User: How does a small helical binder grip a site where exposed tryptophans and a leucine lie among many lysines, so that greasy and charged surfaces must be matched together? The target is a YwqK family antitoxin from Verrucomicrobiales, and the binder has 63 residues.

Target sequence: MKSNLHLLIALIFLIGCEKNQPAKLSLPLGSVHYNTLSLRSDKLWYKKDSNEPFSGDFFEMSGNAKWSEGTVDNGKMTKWVKYHLNGNRKSKQVWKNGNLAGVQTKWHSNGKKFIELNYKDGEELSASYWNKKGKTVNDIEDARK

Starting binder: MPGLSDEEQNEAEDRKQFDARVAIILGAAKSDPEFAQRQAQELLEDFPEPPYSVVVKRILEAL

Predicted starting complex, target first:
């Protein structure tokens, strides 16, 4: 009975290796790695070596797998997509003028919706929840089933 | 025809995802501690109930 943790770590690395790691995926022009950015005390995102708020796209990797990606405009996040380990979307957050706006979504690892929050001008208007079978439920605890 | 109910299958999948994410956090603890801490916080938000939350809180204390 061997450790499942060791197998899980090897699976994660194998997924990355299957993407032909030495010939890295082409990055979008102007996209920067998340680790070159920092959120400062003024609540704006900057490249660590810059005094100007960042504008552009960013990405984040865990090994060879894309972990997240997003967009920043004058230091303010406008979109941030995060991924489950299997590559399915995990969450998508959207902002307008620094406030949550529109539809904020989380997904189960199987790709079905988990949570959907509707915002206007930074205010949550409604919430919807789905369980792992895709059935609408009334709260987050039932949605986790 | 699996021998597990839907709920048992979901719990097994949850445990699998949890264990894999812990491995990623611990594997990054030295090389990228800010990433590891952020991922541990997100893991706690995703698994807020015991026994999972107890494990994650211990990891956060160690980071």
């Amino acid at each position: 009975m061997k450790s499942n943790l060791h197998l899980l770590i090897a699976l994660i690395f194998l997924i990355g290796c299957e993407k032909n790691q030495p010939a890295k995926l082409s990055l979008p022009l102007g996209s920067v790695h998340y680790n070159t950015l920092s959120l400062r005390s003024d609540k704006l995102w900057y490249k660590k070596d810059s005094n100007e708020p960042f504008s552009g796209d960013f990405f984040e990797m865990s090994g060879n797998a894309k972990w997240s990606e997003g967009t920043v405009d004058n230091g303010k996040m406008t979109k941030w997509v995060k991924y489950h380990l299997n590559g399915n979307r995990k969450s998508k957050q959207v902002w307008k003028n620094g406030n949550l706006a529109g539809v904020q979504t989380k997904w189960h690892s199987n790709g079905k919706k988990f949570i959907e929050l509707n915002y206007k001008d930074g205010e949550e208007l409604s919430a919807s929840y789905w369980n792992k079978k895709g059935k609408t439920v009334n709260d987050i605890e039932d949605a986790r089933k | 025809m699996p021998g597990l109910s839907d709920e048992e299958q979901n719990e097994a999948e949850d445990r699998k995802q949890f264990d894999a994410r812990v491995a990623i956090i611990l594997g990054a603890a030295k090389s990228d501690p800010e990433f590891a801490q952020r991922q541990a916080q997100e893991l706690l938000e995703d698994f807020p109930e015991p026994p999972y939350s107890v494990v994650v809180k211990r990891i956060l204390e160690a980071l």

Expert: The starting design uses two helices. The first reaches the target's Leu85, Lys132 and Lys133, and the second crosses its Glu60, Trp67, Lys82 and Lys90. All structures and binding outcomes here are computed, and none has been measured.

User: Does a variant with lysine 16 to methionine and glutamate 42 to leucine at least match the start?

Expert: No, it is predicted to fall far short, with no reliable pose. Binder Lys16 has no steady contact, but Glu42, on the second helix, forms salt bridges with target Lys82 and Lys90. Leucine cannot pair with those charges, making it the likelier culprit.

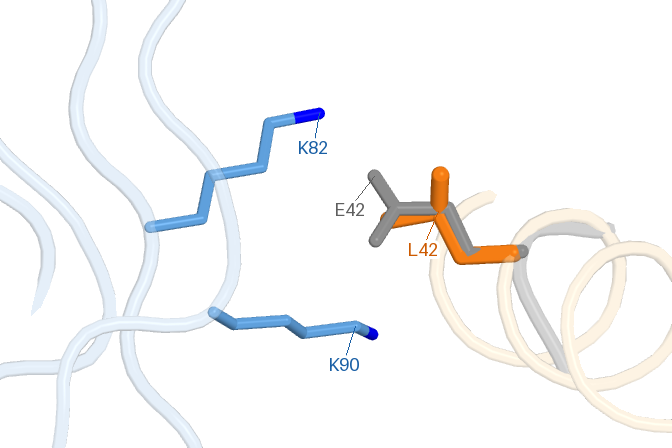
Glutamate 42 to leucine, laid onto the earlier pose near Lys82 and Lys90, with the old side chain gray, the new one orange and target residues blue. Throughout, dashed lines are the polar contacts of just the one model drawn; the text goes by what most predictions agree on, which may be fewer bonds.

User: How do alanine 20 to glutamate and phenylalanine 35 to lysine alter recognition?

Expert: Predicted recognition is about unchanged, so the start remains the working design. Glu20 gains contact with target Leu85, while Lys35 trades the ring's packing against target Glu60 and Trp67 for a hydrogen bond to the Met61 backbone. The binder shifts, gaining another hydrogen bond but losing other polar contacts, so the effects may cancel.

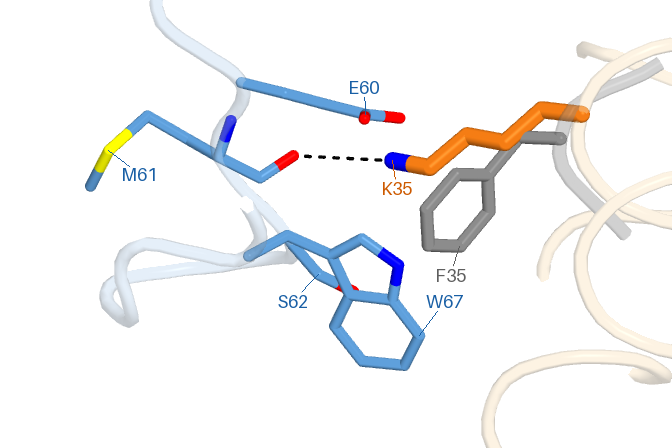
Phenylalanine 35 to lysine, with target Glu60, Met61, Ser62 and Trp67.

User: Will lysine 16 to alanine with glutamine 39 to methionine bind worse?

Expert: No, better by prediction, and this becomes the working design. Position 16 still has no steady partner. Met39 gives up glutamine's hydrogen bond to target Trp67 but stays against the ring, a natural neighbour for methionine. The pose shifts, letting binder Gln17 hydrogen-bond to target Ser109. Neither mutation can be credited alone.

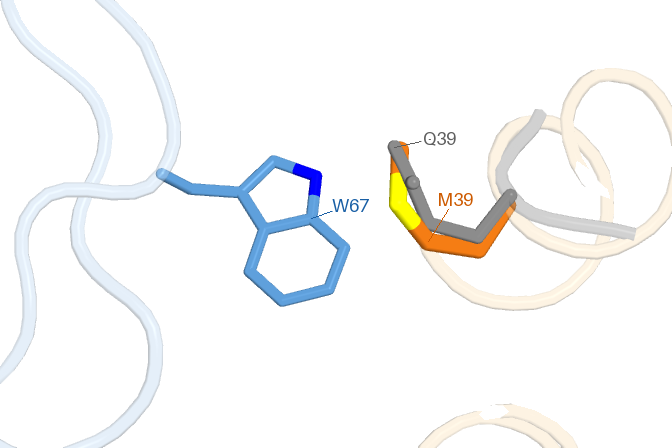
Glutamine 39 to methionine, beside target Trp67.

User: What's the verdict on isoleucine 24 to leucine with glutamate 42 to arginine?

Expert: Very unfavourable, with much weaker predicted binding and no dependable pose. Binder Ile24, on the first helix, rests against target Trp67 and Leu85, and leucine keeps its greasy character. Arg42 puts a positive charge where glutamate pairs with target Lys82, so repulsion is the more plausible cause.

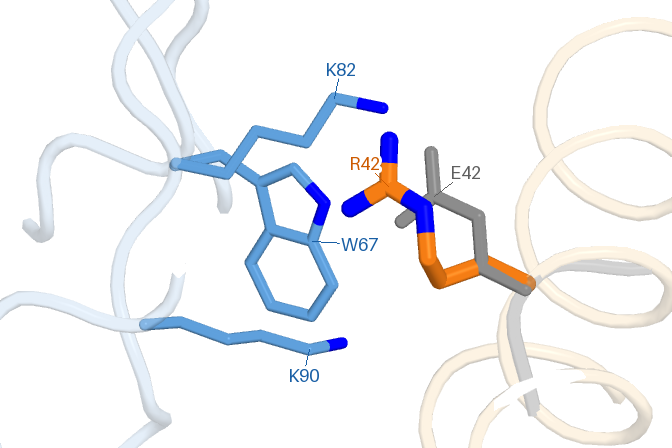
Glutamate 42 to arginine, laid onto the earlier pose near target Trp67, Lys82 and Lys90.

User: Does phenylalanine 35 to lysine alone hold up against the working design?

Expert: No, the prediction falls short. Lysine again bonds to the backbone of target Met61, which apparently does not repay the lost ring contact with Glu60 and Trp67. The earlier tie involved a second mutation and a different background.

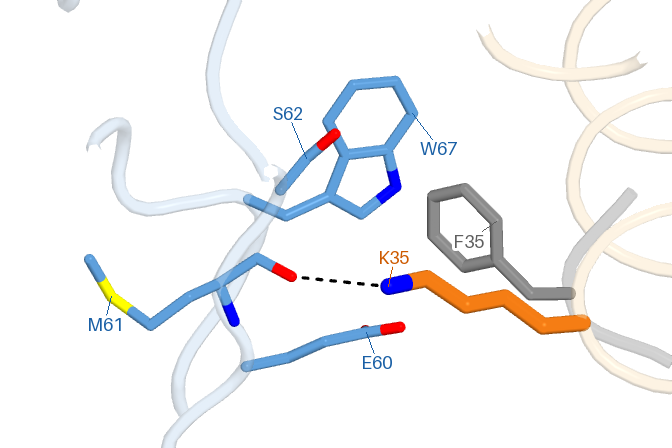
Phenylalanine 35 to lysine, among target Glu60, Met61, Ser62 and Trp67.

User: What do glutamine 17 to isoleucine and isoleucine 24 to arginine do to recognition?

Expert: It improves in the model, and both are carried forward. Ile17 only grazes target Ser109, losing the hydrogen bond. Arg24 leaves target Trp67 but keeps Leu85, and its long side chain hydrogen-bonds to both the backbone and side chain of Ser62. Binder Phe35 also gains contact with Ser62, and Glu42 bonds to Trp67. This added network may explain the gain.

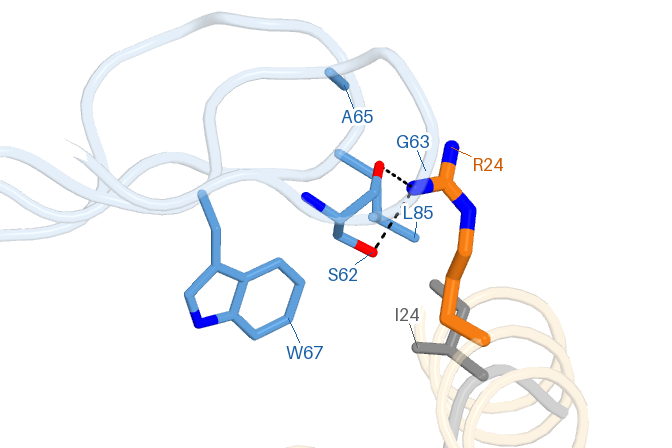
Isoleucine 24 to arginine, with target Ser62, Gly63, Ala65, Trp67 and Leu85.

User: Is asparagine 10 to aspartate with arginine 38 to lysine going to bind worse?

Expert: Yes, far worse in the prediction, which finds no convincing placement. In the working design, Asn10 lies against target Lys132, while Arg38 touches target Tyr34 and pairs with Glu60. Lysine keeps the charge but lacks arginine's flat, multiply bonding tip. Either mutation could be responsible.

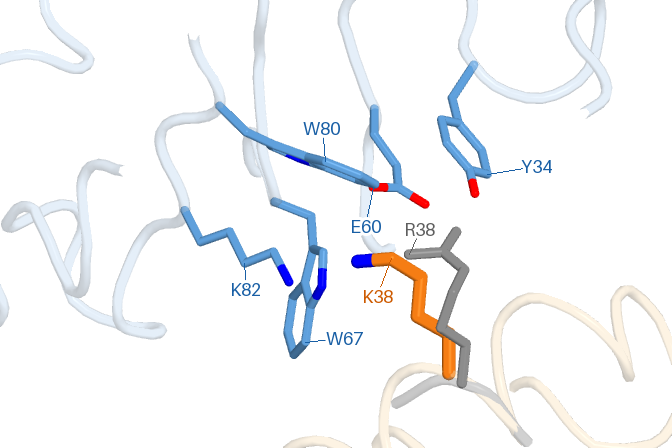
Arginine 38 to lysine, laid onto the earlier pose near target Tyr34, Glu60, Trp67, Trp80 and Lys82.

User: What's the verdict on aspartate 6 to glutamate with asparagine 10 to aspartate?

Expert: Strongly unfavourable: predicted binding is much weaker, and the pose is uncertain. Binder Asp6 forms a salt bridge with target Lys133, next to Asn10's partner Lys132. Acids ought to suit these lysines, so the contacts don't explain it. Asp10 is common to this variant and the previous one, which casts suspicion on it without isolating it.

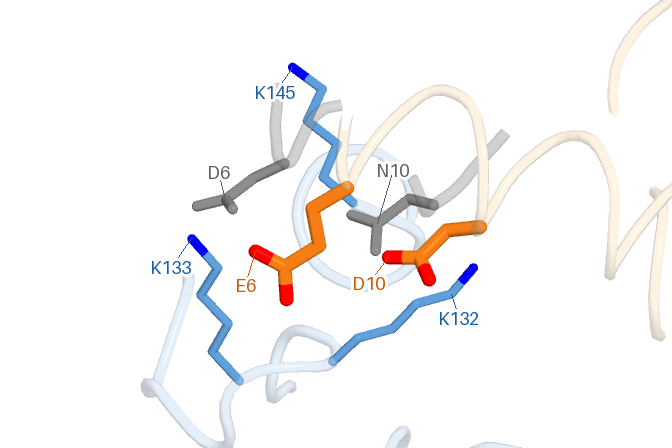
Asparagine 10 to aspartate and aspartate 6 to glutamate, with target Lys132, Lys133 and Lys145.

User: Is arginine 21 to valine at least as good as the working design?

Expert: Yes, it is predicted to surpass it, and becomes the new working design. Binder Arg21 leans on target Leu85 but brings its positive charge close to Lys90. Valine keeps the leucine contact with no charge, so relief of repulsion is the likely benefit.

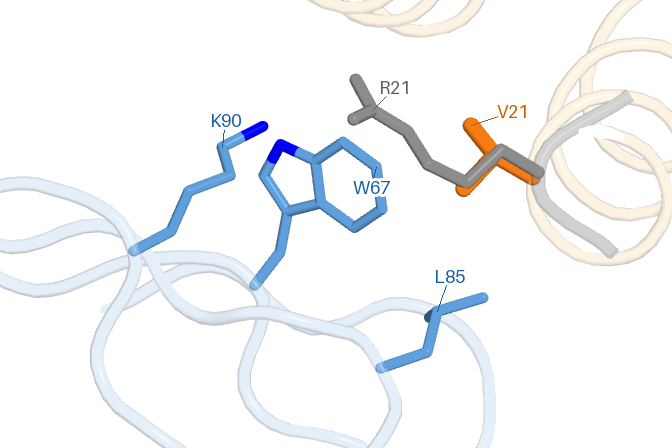
Arginine 21 to valine, with target Trp67, Leu85 and Lys90.

User: How does recognition respond to arginine 24 to glutamine with aspartate 46 to lysine?

Expert: It worsens sharply in the model, leaving no trustworthy pose. Binder Asp46, late in the second helix, pairs with target Lys90 and makes a backbone hydrogen bond with Arg144. Lysine there would face two positive residues, and the shorter Gln24 may also miss target Ser62.

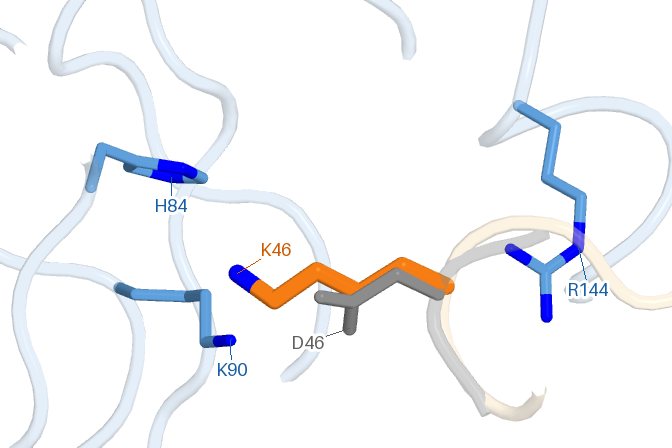
Aspartate 46 to lysine, laid onto the earlier pose near target His84, Lys90 and Arg144.

User: Does aspartate 46 to glutamine, by itself, bind worse?

Expert: Yes, predicted binding is far worse, again without a settled pose. Glutamine can hydrogen-bond, but it is longer and cannot form the salt bridge with target Lys90. Even a neutral replacement is costly, which suggests this spot needs the acid.

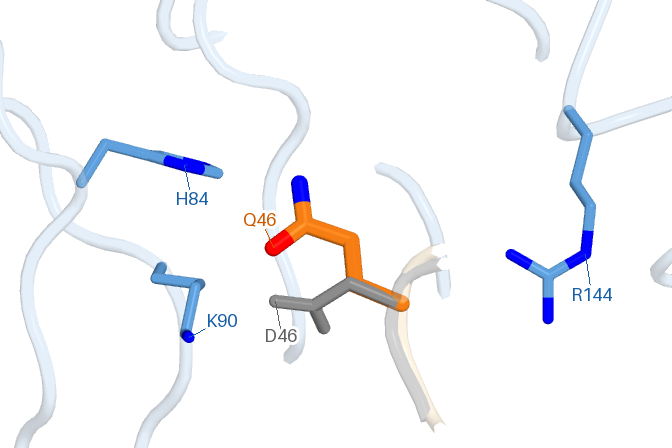
Aspartate 46 to glutamine, laid onto the earlier pose near target His84, Lys90 and Arg144.

User: How should I judge asparagine 10 to glutamate with aspartate 32 to threonine?

Expert: Unfavourably, with weaker predicted binding. Glu10 swaps contact with target Lys132 for a salt bridge to Lys133. Thr32, in the loop between the helices, loses aspartate's hydrogen bond to target Asn35, and binder Asp46 loses its backbone bond with Arg144. The new charge pair seemingly fails to cover those losses.

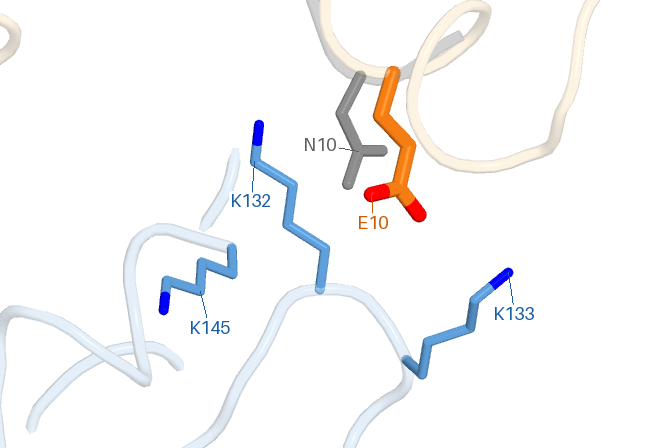
Asparagine 10 to glutamate, with target Lys132, Lys133 and Lys145.

User: Does arginine 24 to isoleucine with methionine 39 to glutamine measure up to the working design?

Expert: No, it is expected to fall far short. Both restored residues touch target Trp67, but Gln39 does not recover its original hydrogen bond. The pose shifts, and although binder Glu45 gains a backbone bond with target Arg144, the contacts with Ser62 and Glu42's bond to Trp67 disappear. Those losses probably contribute.

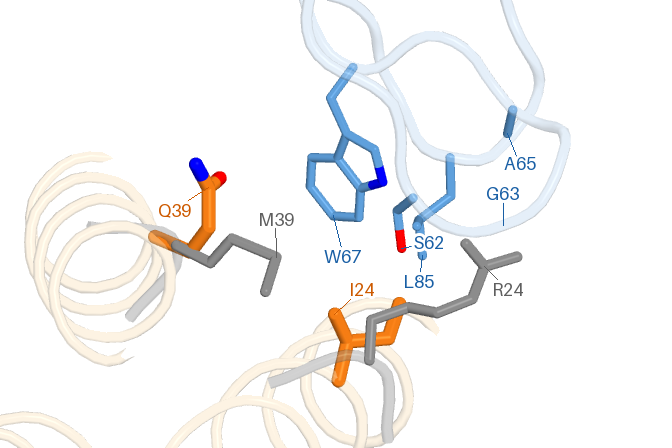
Arginine 24 to isoleucine and methionine 39 to glutamine, with target Ser62, Gly63, Ala65, Trp67 and Leu85.

User: How do phenylalanine 35 to histidine and methionine 39 to valine affect recognition?

Expert: Predicted recognition worsens. His35 adds hydrogen bonds to target Glu60 and Ser62 but loses contact with Met61. Val39 still meets target Trp67, while binder Glu42 loses its salt bridge to Lys90. The new bonds may not make up for that and for two smaller side chains.

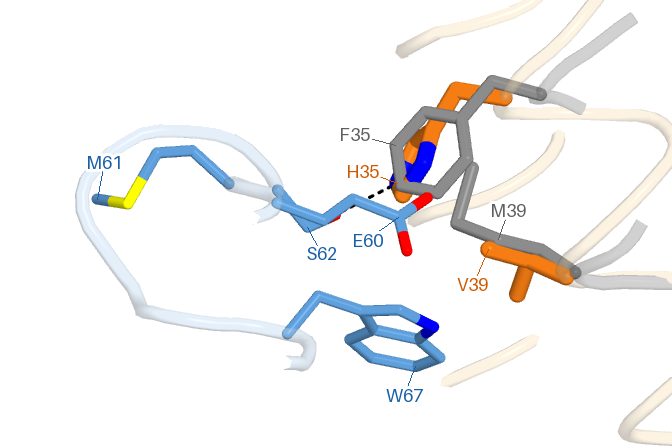
Phenylalanine 35 to histidine and methionine 39 to valine, with target Glu60, Met61, Ser62 and Trp67.

User: Will arginine 24 to lysine with glutamate 42 to serine bind worse?

Expert: Yes, the prediction is worse. Lys24 keeps target Leu85 but drops both bonds to Ser62. Ser42 makes a hydrogen bond to target Lys90 in place of glutamate's salt bridges to Lys82 and Lys90 and its bond to Trp67. Both positions lose polar contacts, so the cost may be shared.

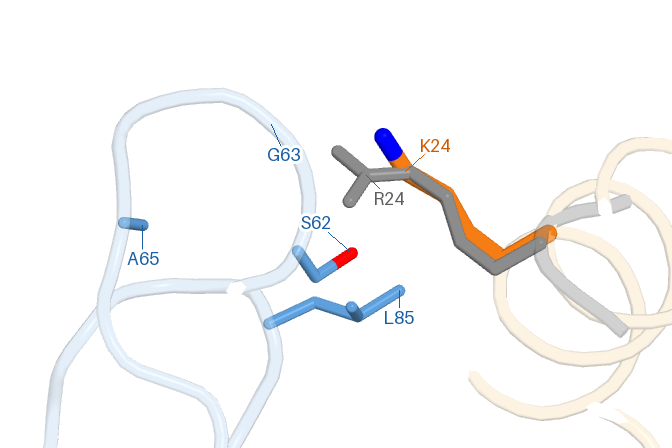
Arginine 24 to lysine, with target Ser62, Gly63, Ala65 and Leu85.

User: What's the verdict on arginine 24 to isoleucine with methionine 39 to asparagine?

Expert: Favourable: predicted binding improves, giving a new working design. Ile24 trades target Ser62 and Leu85 for Trp67, and Asn39 both touches and hydrogen-bonds to that tryptophan, though binder Glu42 no longer bonds to it. Binder Glu34 now bonds to target Tyr34, and binder Arg38 reaches Trp80. This differs from the much poorer Ile24 and Gln39 variant only at position 39, so the shorter amide makes the difference, perhaps by seating the helix better.

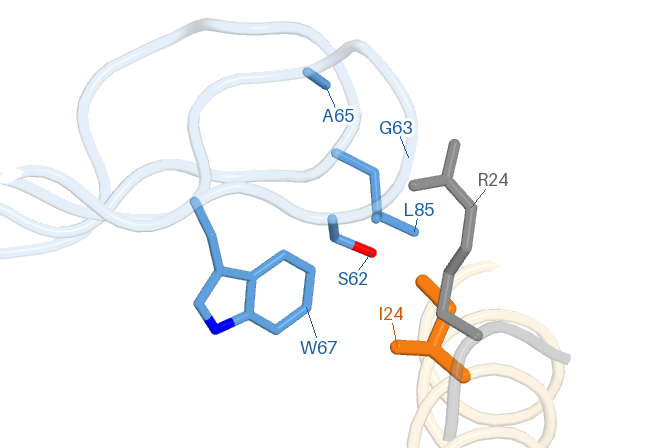
Arginine 24 to isoleucine, among target Ser62, Gly63, Ala65, Trp67 and Leu85.

User: Does asparagine 10 to glutamine with isoleucine 17 to histidine match that design?

Expert: No, it falls short in the model. Gln10 keeps the contact with target Lys132, and His17 meets Leu85 where isoleucine only brushed Ser109. However, binder Asp6 loses its salt bridge with target Lys133, suggesting that the start of the first helix sits less well.

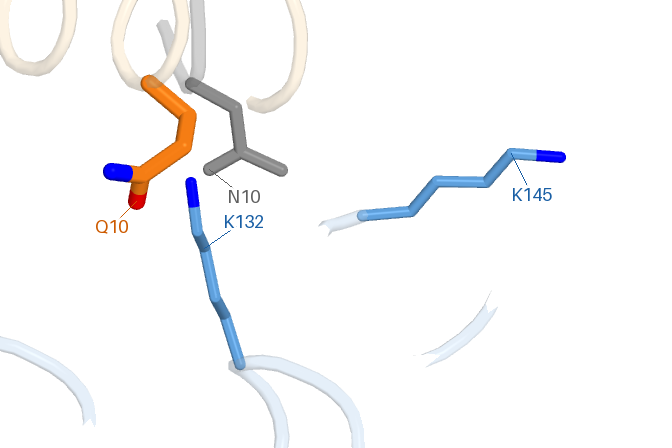
Asparagine 10 to glutamine, with target Lys132 and Lys145.

User: How does phenylalanine 35 to glutamine change recognition?

Expert: It is predicted to worsen greatly, with no credible pose. Glutamine removes the ring lying against target Glu60 and Trp67. Together with the lysine and histidine variants, this suggests that a broad nonpolar face serves better here than hydrogen-bonding groups.

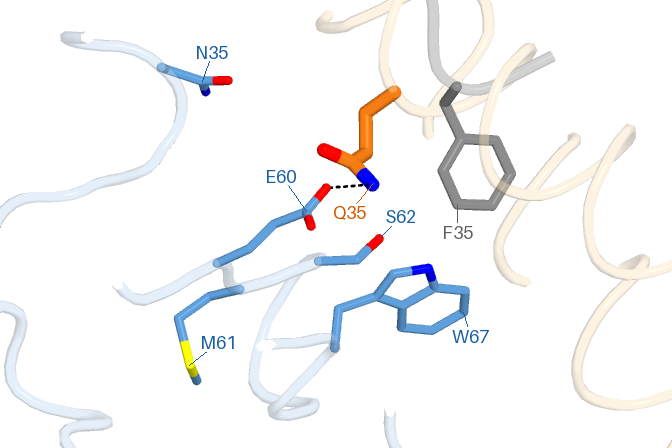
Phenylalanine 35 to glutamine, laid onto the earlier pose near target Asn35, Glu60, Met61, Ser62 and Trp67.

User: Is aspartate 6 to serine with valine 21 to alanine going to bind worse?

Expert: Yes, far worse by prediction. Ser6 cannot keep the salt bridge and hardly reaches target Lys133. Ala21, like valine in this design, only skims target Leu85, and binder Glu34 loses its hold on target Tyr34. The missing charge pair is a plausible cause, though it is not isolated.

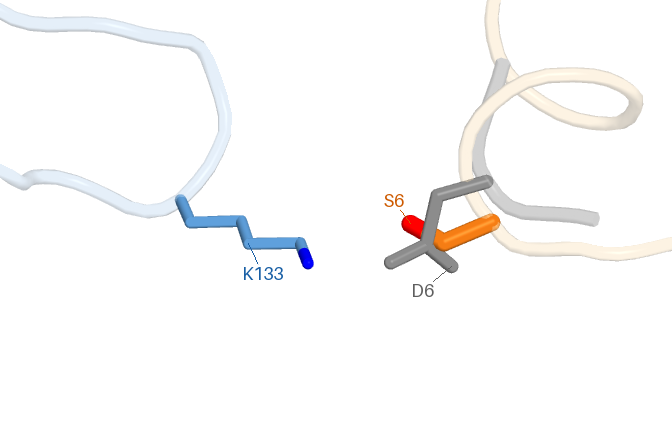
Aspartate 6 to serine, beside target Lys133.

User: Which design is best overall, and what does this target want?

Expert: The best carries lysine 16 to alanine, glutamine 17 to isoleucine, arginine 21 to valine and glutamine 39 to asparagine, with Ile24 restored. Its predicted binding is far better than the start's, and its modelled interface is confident.

Final binder: MPGLSDEEQNEAEDRAIFDAVVAIILGAAKSDPEFAQRNAQELLEDFPEPPYSVVVKRILEAL

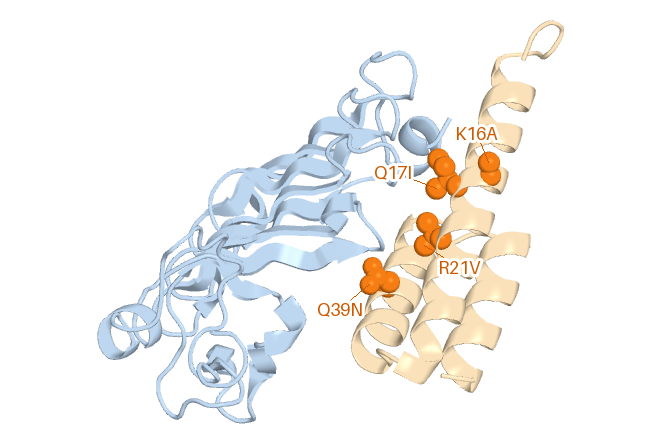
The final complex, with the target pale blue, the binder pale orange and side chains that differ from the start as orange spheres.

The predictions favour a snug centre around target Trp67, made of the binder's aromatic Phe35, greasy Ile24 and short amide Asn39. Arginine at 24 also serves alongside Met39, so these positions are best chosen together.

Around that centre, they favour binder acids facing target lysines: Asp46 with Lys90, Glu42 with Lys82 and Asp6 with Lys133. Asp14 pairs with Lys132, though it is never varied. They also favour keeping binder Arg38 against target Glu60, Tyr34 and Trp80, Asp32 by target Asn35, and a small nonpolar valine at 21.

They disfavour positive charge near target Lys82 or Lys90, removing those acids, and polar replacements for Phe35. Extra negative charge is no sure gain either: every variant replacing binder Asn10, even with an acid, is predicted to bind worse, though each carries a second mutation.